A nanobody against Bacillus Hfq

A single phenylalanine supplies the only aromatic ring in this site on Hfq, an RNA chaperone from Bacillus. Around it, on strands and their adjoining loops, lie lysines, glutamates, threonines, a valine and a proline. The binder is a nanobody, and both chains are numbered sequentially, with no antibody numbering scheme. Every structure and binding outcome here comes from a predictive model, and none is measured.

Target sequence: MATAERQAKQSEVKKKPSQHRVQNTYLQRHVGHTLVCLLNSKTKVKGKLLEYDTYTLLLETPEGEEFLVFKHHIELIKKIKAE

Starting nanobody: EVQLVESGGGLVQAGDSLRLSCTASGRSVRGIAVAWFRQAPGKEREFVSVINLLIDLTDYADSVRGRFSISADSAKNTVYLQMNSLKPEDTAVYYCAVMAGRPFAITDDEERYAHWGQGTQVTVSS

A model of the two together, with the target as the first chain:
């Protein structure tokens, strides 16, 4: 008998079209580029996008220090020209 | 534990330039957001500019964008505010402040700033 958990995993494996398609396309296009993220707290953070997953972005400072940003705290993302 | 000392204020005429300094002790300015706020008589304190060297990010209030420039000298543990094309409405006490707790961020929200200098007066006559 399939549980709700197994049905959720099966749905993920079946590759639902367009779930988060805009978000994933944007982030994939900008891996290696510098982003500024406006957070719900009126705070801005900035870093080069190294990778991302369902819940997070991994950003890097100019000196190589890495930090995570959790997507549910982000209102806006903007790509900027690295200086 | 962090102490901030502003300097460089004074009386100038409209159109003049002035450079403010904010020197920190007890912590490096490189690892934190350092901002300038100002308060004119009878008005609320308002954001002017912020810098975070660790993430190489600056921001400005719209009223000063293009006229003011924020910078830092990590060796002197000092943040500067270069104020050009000064106007009478720039008259205020200018404060520097450091952001609490977030090394990778900036904000214009004064409630996120934990340590404040005592202020330096800038007066711009017409």
């Amino acid at each position: 008998m399939a549980t709700a958990e197994r049905q959720a995993k099966q749905s993920e494996v079946k590759k639902k079209p367009s779930q988060h398609r805009v978000q994933n396309t944007y982030l994939q296009r900008h891996v290696g580029h510098t982003l500024v993220c406006l957070l719900n707290s009126k705070t801005k953070v900035k870093g080069k996008l190294l990778e991302y997953d369902t819940y997070t972005l991994l950003l890097e400072t100019p000196e190589g220090e890495e930090f995570l940003v959790f997507k549910h705290h982000i209102e806006l993302i903007k790509k900027i020209k690295a200086e | 534990e962090v102490q901030l000392v502003e300097s460089g204020g004074g009386l100038v005429q409209a159109g003049d330039s002035l450079r403010l300094s904010c020197t920190a002790s007890g912590r490096s300015v490189r690892g934190i957001a350092v901002a300038w706020f100002r308060q004119a008589p009878g008005k609320e304190r308002e954001f002017v500019s912020v810098i975070n060297l660790l993430i190489d990010l600056t921001d400005y209030a719209d009223s000063v964008r293009g006229r003011f420039s924020i910078s830092a000298d990590s060796a002197k543990n000092t943040v500067y505010l270069q104020m050009n094309s000064l106007k009478p409405e720039d008259t205020a006490v200018y404060y520097c402040a450091v952001m609490a707790g977030r090394p990778f961020a900036i904000t214009d929200d004064e409630e996120r700033y934990a340590h404040w200098g005592q202020g330096t007066q800038v007066t711009v006559s017409s």

The starting design uses all three binding loops. CDR1 reaches the target's Glu63, and CDR2 meets its Lys44 and Lys46. CDR3 runs beside the target strand that carries those lysines and also touches the phenylalanine, Phe67. Each trial alters the running best, which at first is this design.

The first trial makes Ile106Phe in the binder's CDR3, and the edit is predicted to be harmful. Ile106 forms a backbone-to-backbone hydrogen bond with the target's Lys44, as neighbouring strands do in a sheet. With phenylalanine, the model cannot place the binder reliably. Isoleucine branches at its beta carbon, which favors an extended backbone, so a bulky ring without that branch may disturb the pairing. The edit is dropped.

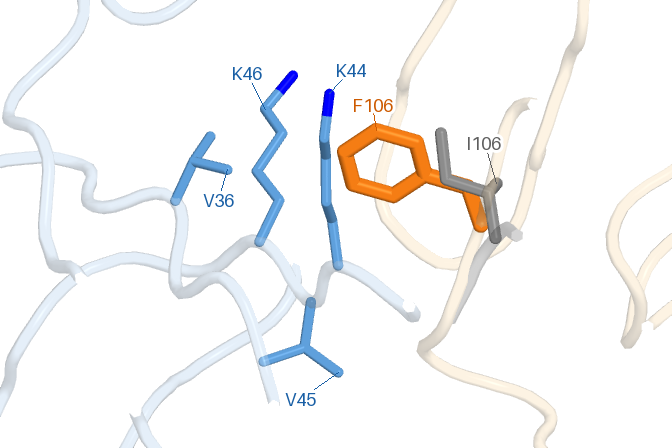
Ile106Phe near the target's Val36, Lys44, Val45 and Lys46, with the old side chain gray, the new one orange and target residues blue. The close-ups each come from a single predicted structure, whose polar contacts are dashed; some don't hold up in repeat predictions, and the text doesn't count them.

With Ile106Leu at the same position, the nanobody is less likely to bind, by the model. No dependable pose replaces the one held against the target's Lys44. Leucine matches isoleucine in size and greasiness but branches one carbon farther out, which suggests that shape near the backbone matters here. Ile106 stays.

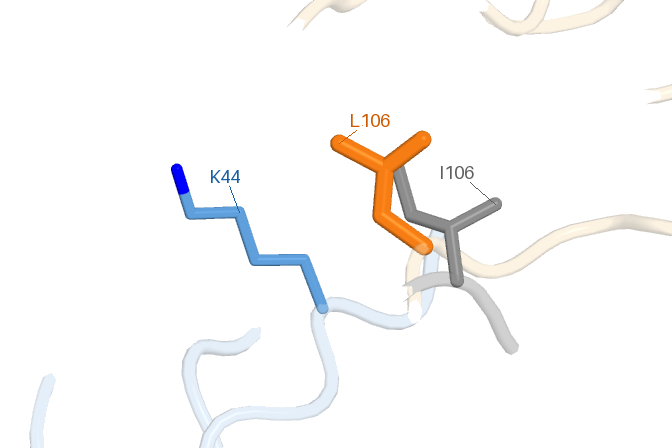
Ile106Leu beside the target's Lys44.

Arg30Tyr, in CDR1, is predicted to weaken binding. The binder's arginine lies against the target's Glu63 and forms a salt bridge with it, whereas the tyrosine variant has no clear binding mode. A neutral ring cannot supply the charge pairing, a plausible reason for the loss, and Arg30 is retained.

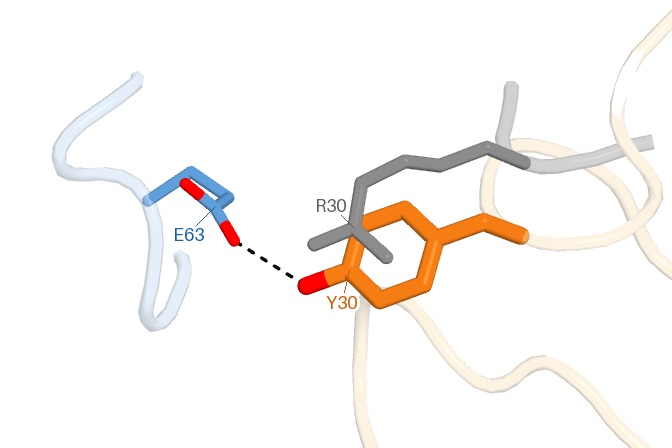
Arg30Tyr beside the target's Glu63.

The next trial combines Leu57Val in CDR2 with Phe104Tyr in CDR3, and the modelled interface deteriorates. Leu57 rests against the target's Lys44 and Lys46, whose long carbon stems make a good surface for a nonpolar group. Phe104 covers the target's Thr61, Glu65 and Phe67. Valine shortens one side chain and tyrosine adds a hydroxyl to the other, but the variant's pose is too uncertain to show which matters. Neither edit is kept.

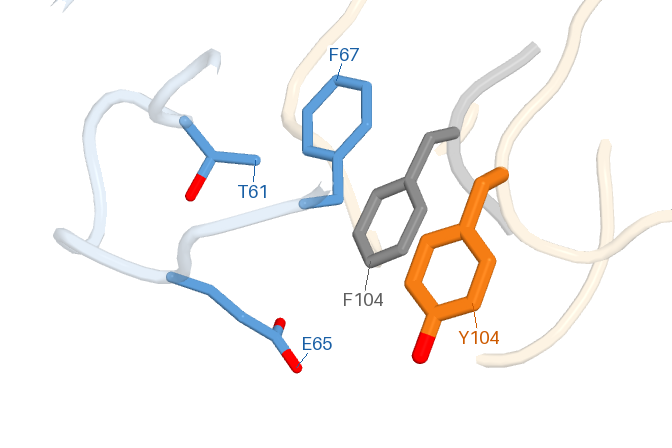
Phe104Tyr among the target's Thr61, Glu65 and Phe67.

When CDR2 receives Asp56Leu, the modelled interaction gets weaker. Asp56 makes a backbone hydrogen bond to the target's Lys46, and the leucine variant finds no convincing placement. Leucine could in principle make the same backbone bond, so the cause may be a changed loop shape or the removal of negative charge beside a lysine. The aspartate remains.

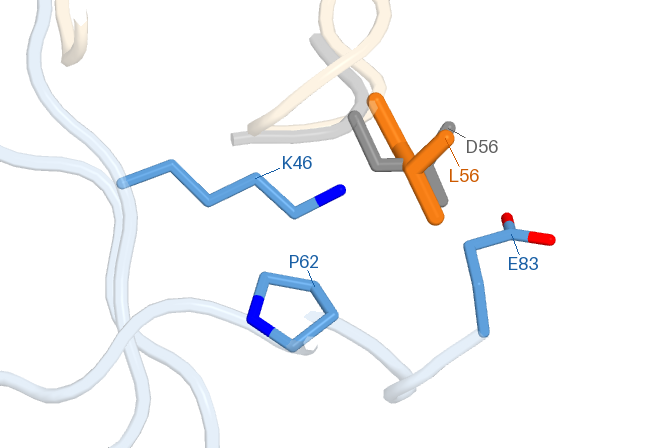
Asp56Leu with the target's Lys46, Pro62 and Glu83.

Together, Arg30Lys in CDR1 and Leu57Asn in CDR2 are predicted to be harmful. Lysine keeps the charge that pairs with the target's Glu63 but lacks arginine's broad hydrogen-bonding tip. Asparagine puts a polar amide where leucine lay against the target's Lys44 and Lys46. Either could account for the model's failure to settle on a pose, and both are discarded.

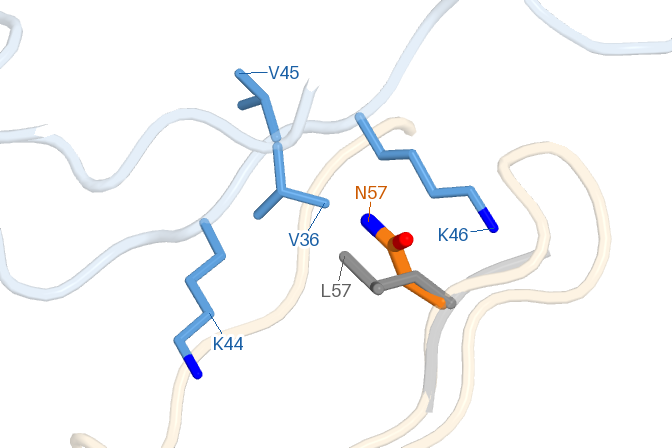
Leu57Asn, overlaid on the earlier design's pose, with the target's Val36, Lys44, Val45 and Lys46.

Met99Leu and Ile106Val, both in CDR3, make the nanobody more likely to bind, by the model. Met99 only grazes the target's Thr43, and Leu99 has no consistent contact. Val106 preserves the backbone bond with the target's Lys44, while the binder's Thr107 now nestles against Thr43. Valine retains the beta branch, consistent with the idea that this shape supports strand pairing, though the gain cannot be assigned to either edit alone. The pair enters the running best.

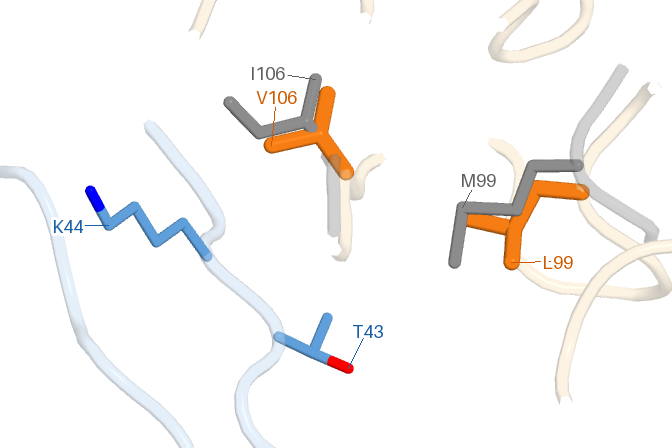
Ile106Val and Met99Leu with the target's Thr43 and Lys44.

Farther along CDR3 comes Asp108Ser, and the modelled interface improves. Aspartate and serine alike only brush the target's Lys42, but the neighbouring binder residue, Thr107, gains a hydrogen bond to the target's Thr43. Giving up an acid near a lysine might seem costly, yet this aspartate has no salt bridge to lose. The smaller serine may let the loop sit more closely, and it is carried forward.

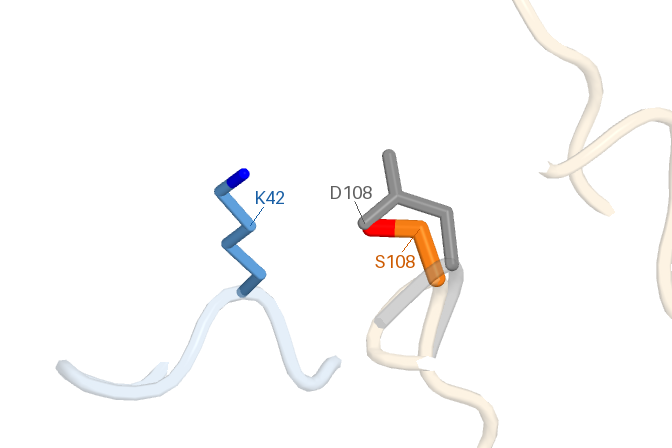
Asp108Ser beside the target's Lys42.

Ala105Ile, also in CDR3, is predicted to strengthen binding. Alanine's methyl group scarcely reaches the target's Thr43, Lys44 and Val45. Isoleucine makes solid contact with Thr43 and Val45, and the binder's Ile55 now meets Val45 too. The larger side chain probably fills spare room, forming a small hydrophobic cluster where the two loops converge. This variant becomes the running best.

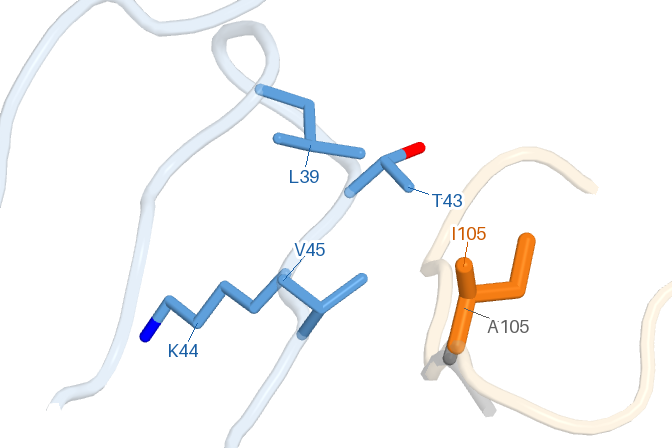
Ala105Ile among the target's Leu39, Thr43, Lys44 and Val45.

With Ile55Thr in CDR2, the modelled interaction gets much weaker. Ile55 leans on the target's Val45 and Lys46, while threonine gives up that packing and makes a backbone hydrogen bond to Lys46. The binder's Asp56 loses both its own backbone bond and the salt bridge it has by now formed with that lysine, and Leu57 picks up the target's Val36. A smaller, polar residue seems to let the loop shift out of its favored position, so Ile55 is kept.

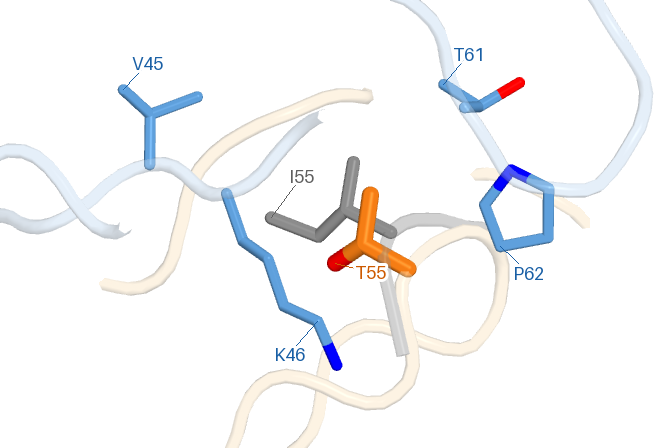
Ile55Thr with the target's Val45, Lys46, Thr61 and Pro62.

Thr107Gln, in CDR3, is predicted to weaken binding. Thr107 fits against the target's Thr43 and hydrogen-bonds both to it and to the backbone of Lys42. Glutamine keeps a bond to Thr43 and lies along Lys42, but loses the backbone bond and the close fit with Thr43. A short side chain with its hydroxyl near the main chain appears better suited to this spacing than a long, flexible amide. The threonine stays.

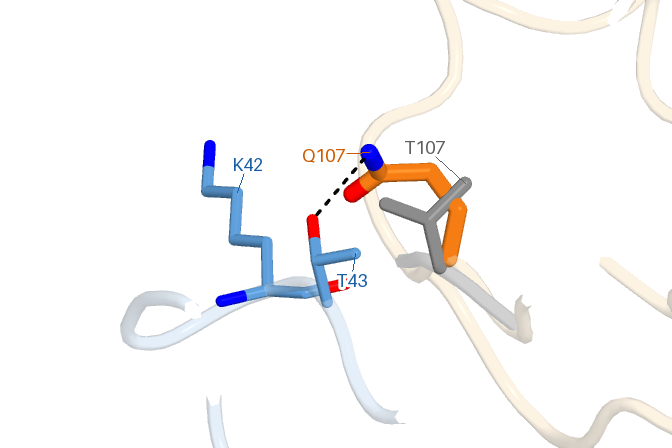
Thr107Gln beside the target's Lys42 and Thr43.

The combination of Val34Pro in CDR1 and Pro103Ala in CDR3 is predicted to be helpful. Neither position keeps in touch with the target, before or after, but the binder's Arg102 gains a salt bridge with the target's Glu65. Proline restricts the backbone, so removing one next to Arg102 or adding one in CDR1 may reshape the loops. The trial does not separate these effects, and both edits join the running best.

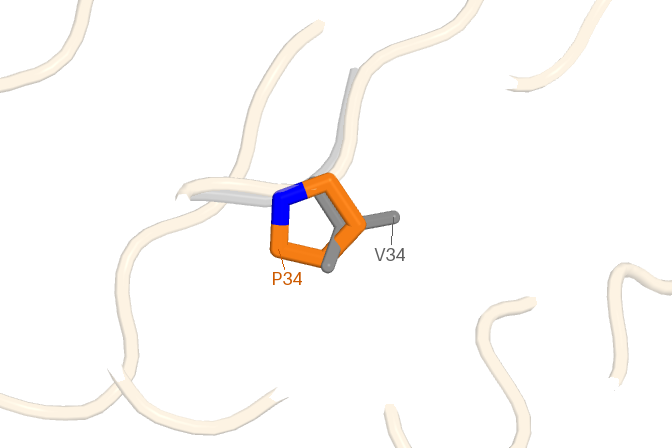
Val34Pro, with no target residue near enough to be drawn.

Leu54Ile in CDR2 and Phe104Met in CDR3 are together predicted to be harmless, with about the same outcome as the running best. Leu54 just skims the target's Thr61 and Pro62, whereas isoleucine sits against Thr61. Methionine covers the same target residues as phenylalanine: Thr61, Glu65 and Phe67. This suggests that nonpolar bulk can serve there without a ring, although one edit could be offsetting the other. The running best is unchanged.

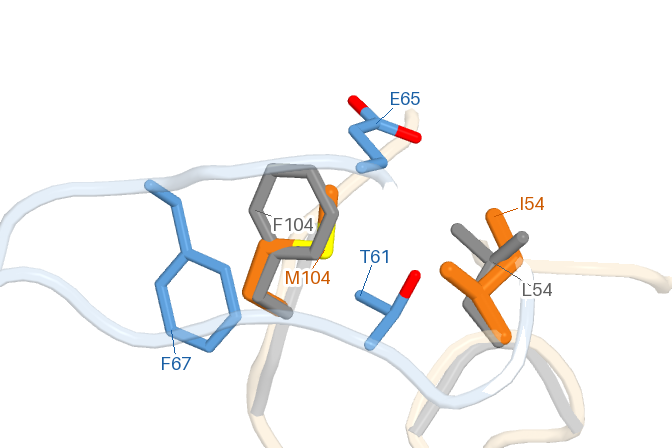
Phe104Met and Leu54Ile with the target's Thr61, Glu65 and Phe67.

Val106Asp, in CDR3, leaves the nanobody far less likely to bind, by the model. Valine holds the backbone pairing with the target's Lys44, and with aspartate no trustworthy complex emerges. Nearby lysines might seem to invite an acid, but aspartate has no beta branch, is a poor strand former and is costly to shield from water. These drawbacks probably outweigh any attraction, and the edit is rejected.

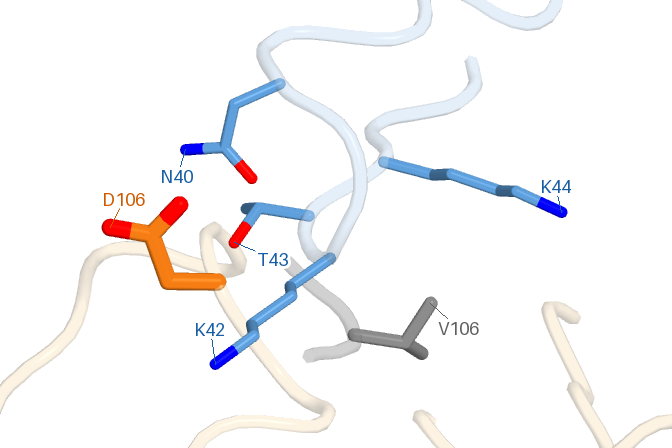
Val106Asp, overlaid on the earlier design's pose, with the target's Asn40, Lys42, Thr43 and Lys44.

Under Ile55Pro in CDR2 and Ser108Gly in CDR3, the modelled interface deteriorates sharply. In the running best, Ile55 rests on the target's Val45, and Ser108 has by now a backbone-to-backbone hydrogen bond with the target's Lys42. The variant cannot be positioned with any certainty. Proline may distort one loop and glycine may loosen the other, but their shares are unknown, and neither is adopted.

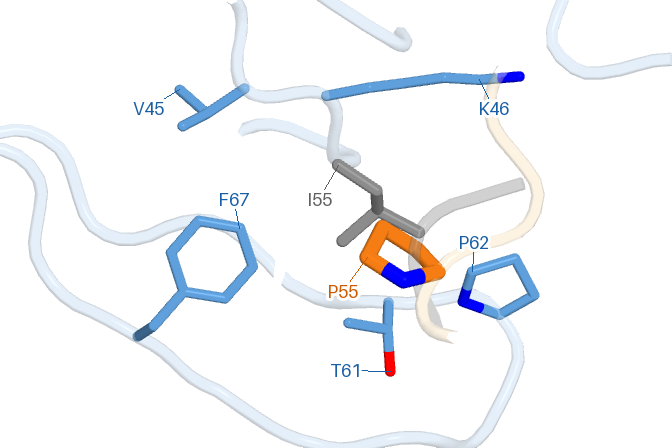
Ile55Pro with the target's Val45, Lys46, Thr61, Pro62 and Phe67.

Leu54Phe, in CDR2, is predicted to be harmful. Where leucine lightly touches the target's Thr61 and Pro62, phenylalanine presses against Thr61 and Glu65. The added contact does not explain the result, though a large ring may sit poorly beside an acidic group that prefers water. Leu54 is retained.

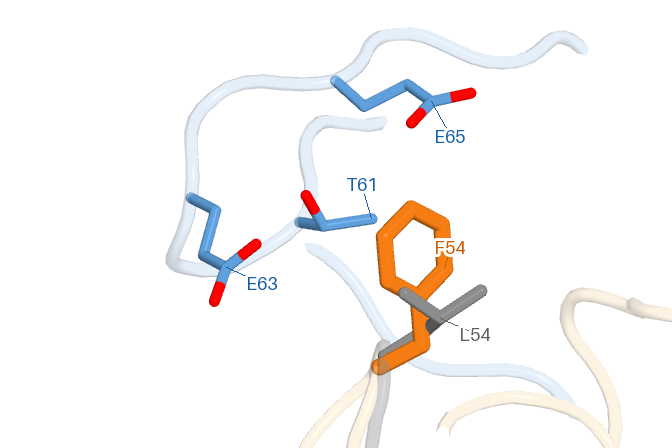
Leu54Phe near the target's Thr61, Glu63 and Glu65.

With Leu54Tyr in CDR2 and Val106Thr in CDR3, the modelled interaction gets weaker. Tyrosine extends beyond leucine's light contact to lie against the target's Thr61, Glu63 and Glu65, and hydrogen-bonds to Glu65. Threonine, beta-branched like valine, maintains the backbone bond with the target's Lys44. The contacts give no clear cause; the ring at 54 or the added polarity at 106 could be responsible. Both edits are set aside.

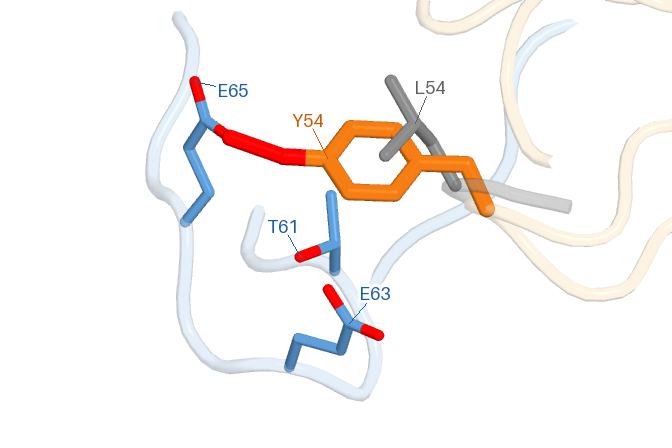
Leu54Tyr near the target's Thr61, Glu63 and Glu65.

The best design overall carries Val34Pro, Met99Leu, Pro103Ala, Ala105Ile, Ile106Val and Asp108Ser. By the model, it is far more likely to bind than the starting nanobody, and its interface is predicted with confidence.

Final nanobody: EVQLVESGGGLVQAGDSLRLSCTASGRSVRGIAPAWFRQAPGKEREFVSVINLLIDLTDYADSVRGRFSISADSAKNTVYLQMNSLKPEDTAVYYCAVLAGRAFIVTSDEERYAHWGQGTQVTVSS

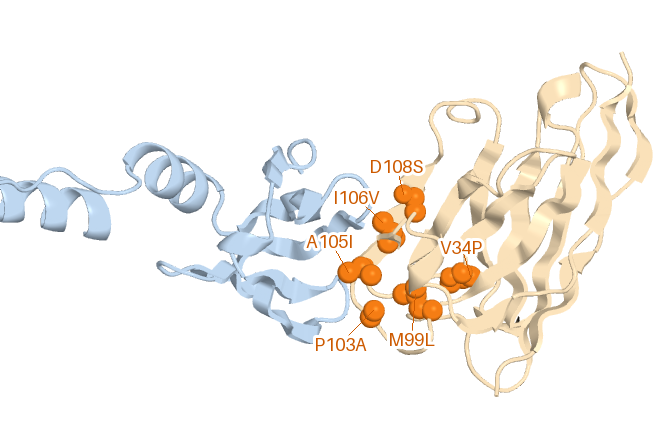
The whole final complex, with the target pale blue, the binder pale orange and the side chains that differ from the start as orange spheres.

For this target, the predictions favor a CDR3 that pairs its backbone with the stretch from Lys42 to Lys44, through binder positions 106 and 108. They favor beta-branched valine or isoleucine at 106, threonine at 107 to meet the target's Thr43 and Lys42, and serine over aspartate at 108. Nonpolar side chains carry the centre of the interface: the binder's Ile55, Leu57 and Ile105 gather around the target's Val45, while phenylalanine at 104, or perhaps methionine, covers the target's Thr61, Glu65 and Phe67. Complementary charges complete the modelled site, with the binder's Asp56 and Asp59 facing the target's Lys46 and Lys44, and its Arg30 and Arg102 facing Glu63 and Glu65.

The predictions disfavor leucine, phenylalanine and especially aspartate at binder position 106, a small polar residue at 55, a long amide at 107 and an aromatic ring at 54. They also argue against trading Arg30 or Asp56 for an uncharged, bulky residue. Extra contact alone is a poor guide, and the model prefers designs that fill the room near the target's Val45 while leaving the backbone pairing and salt bridges intact.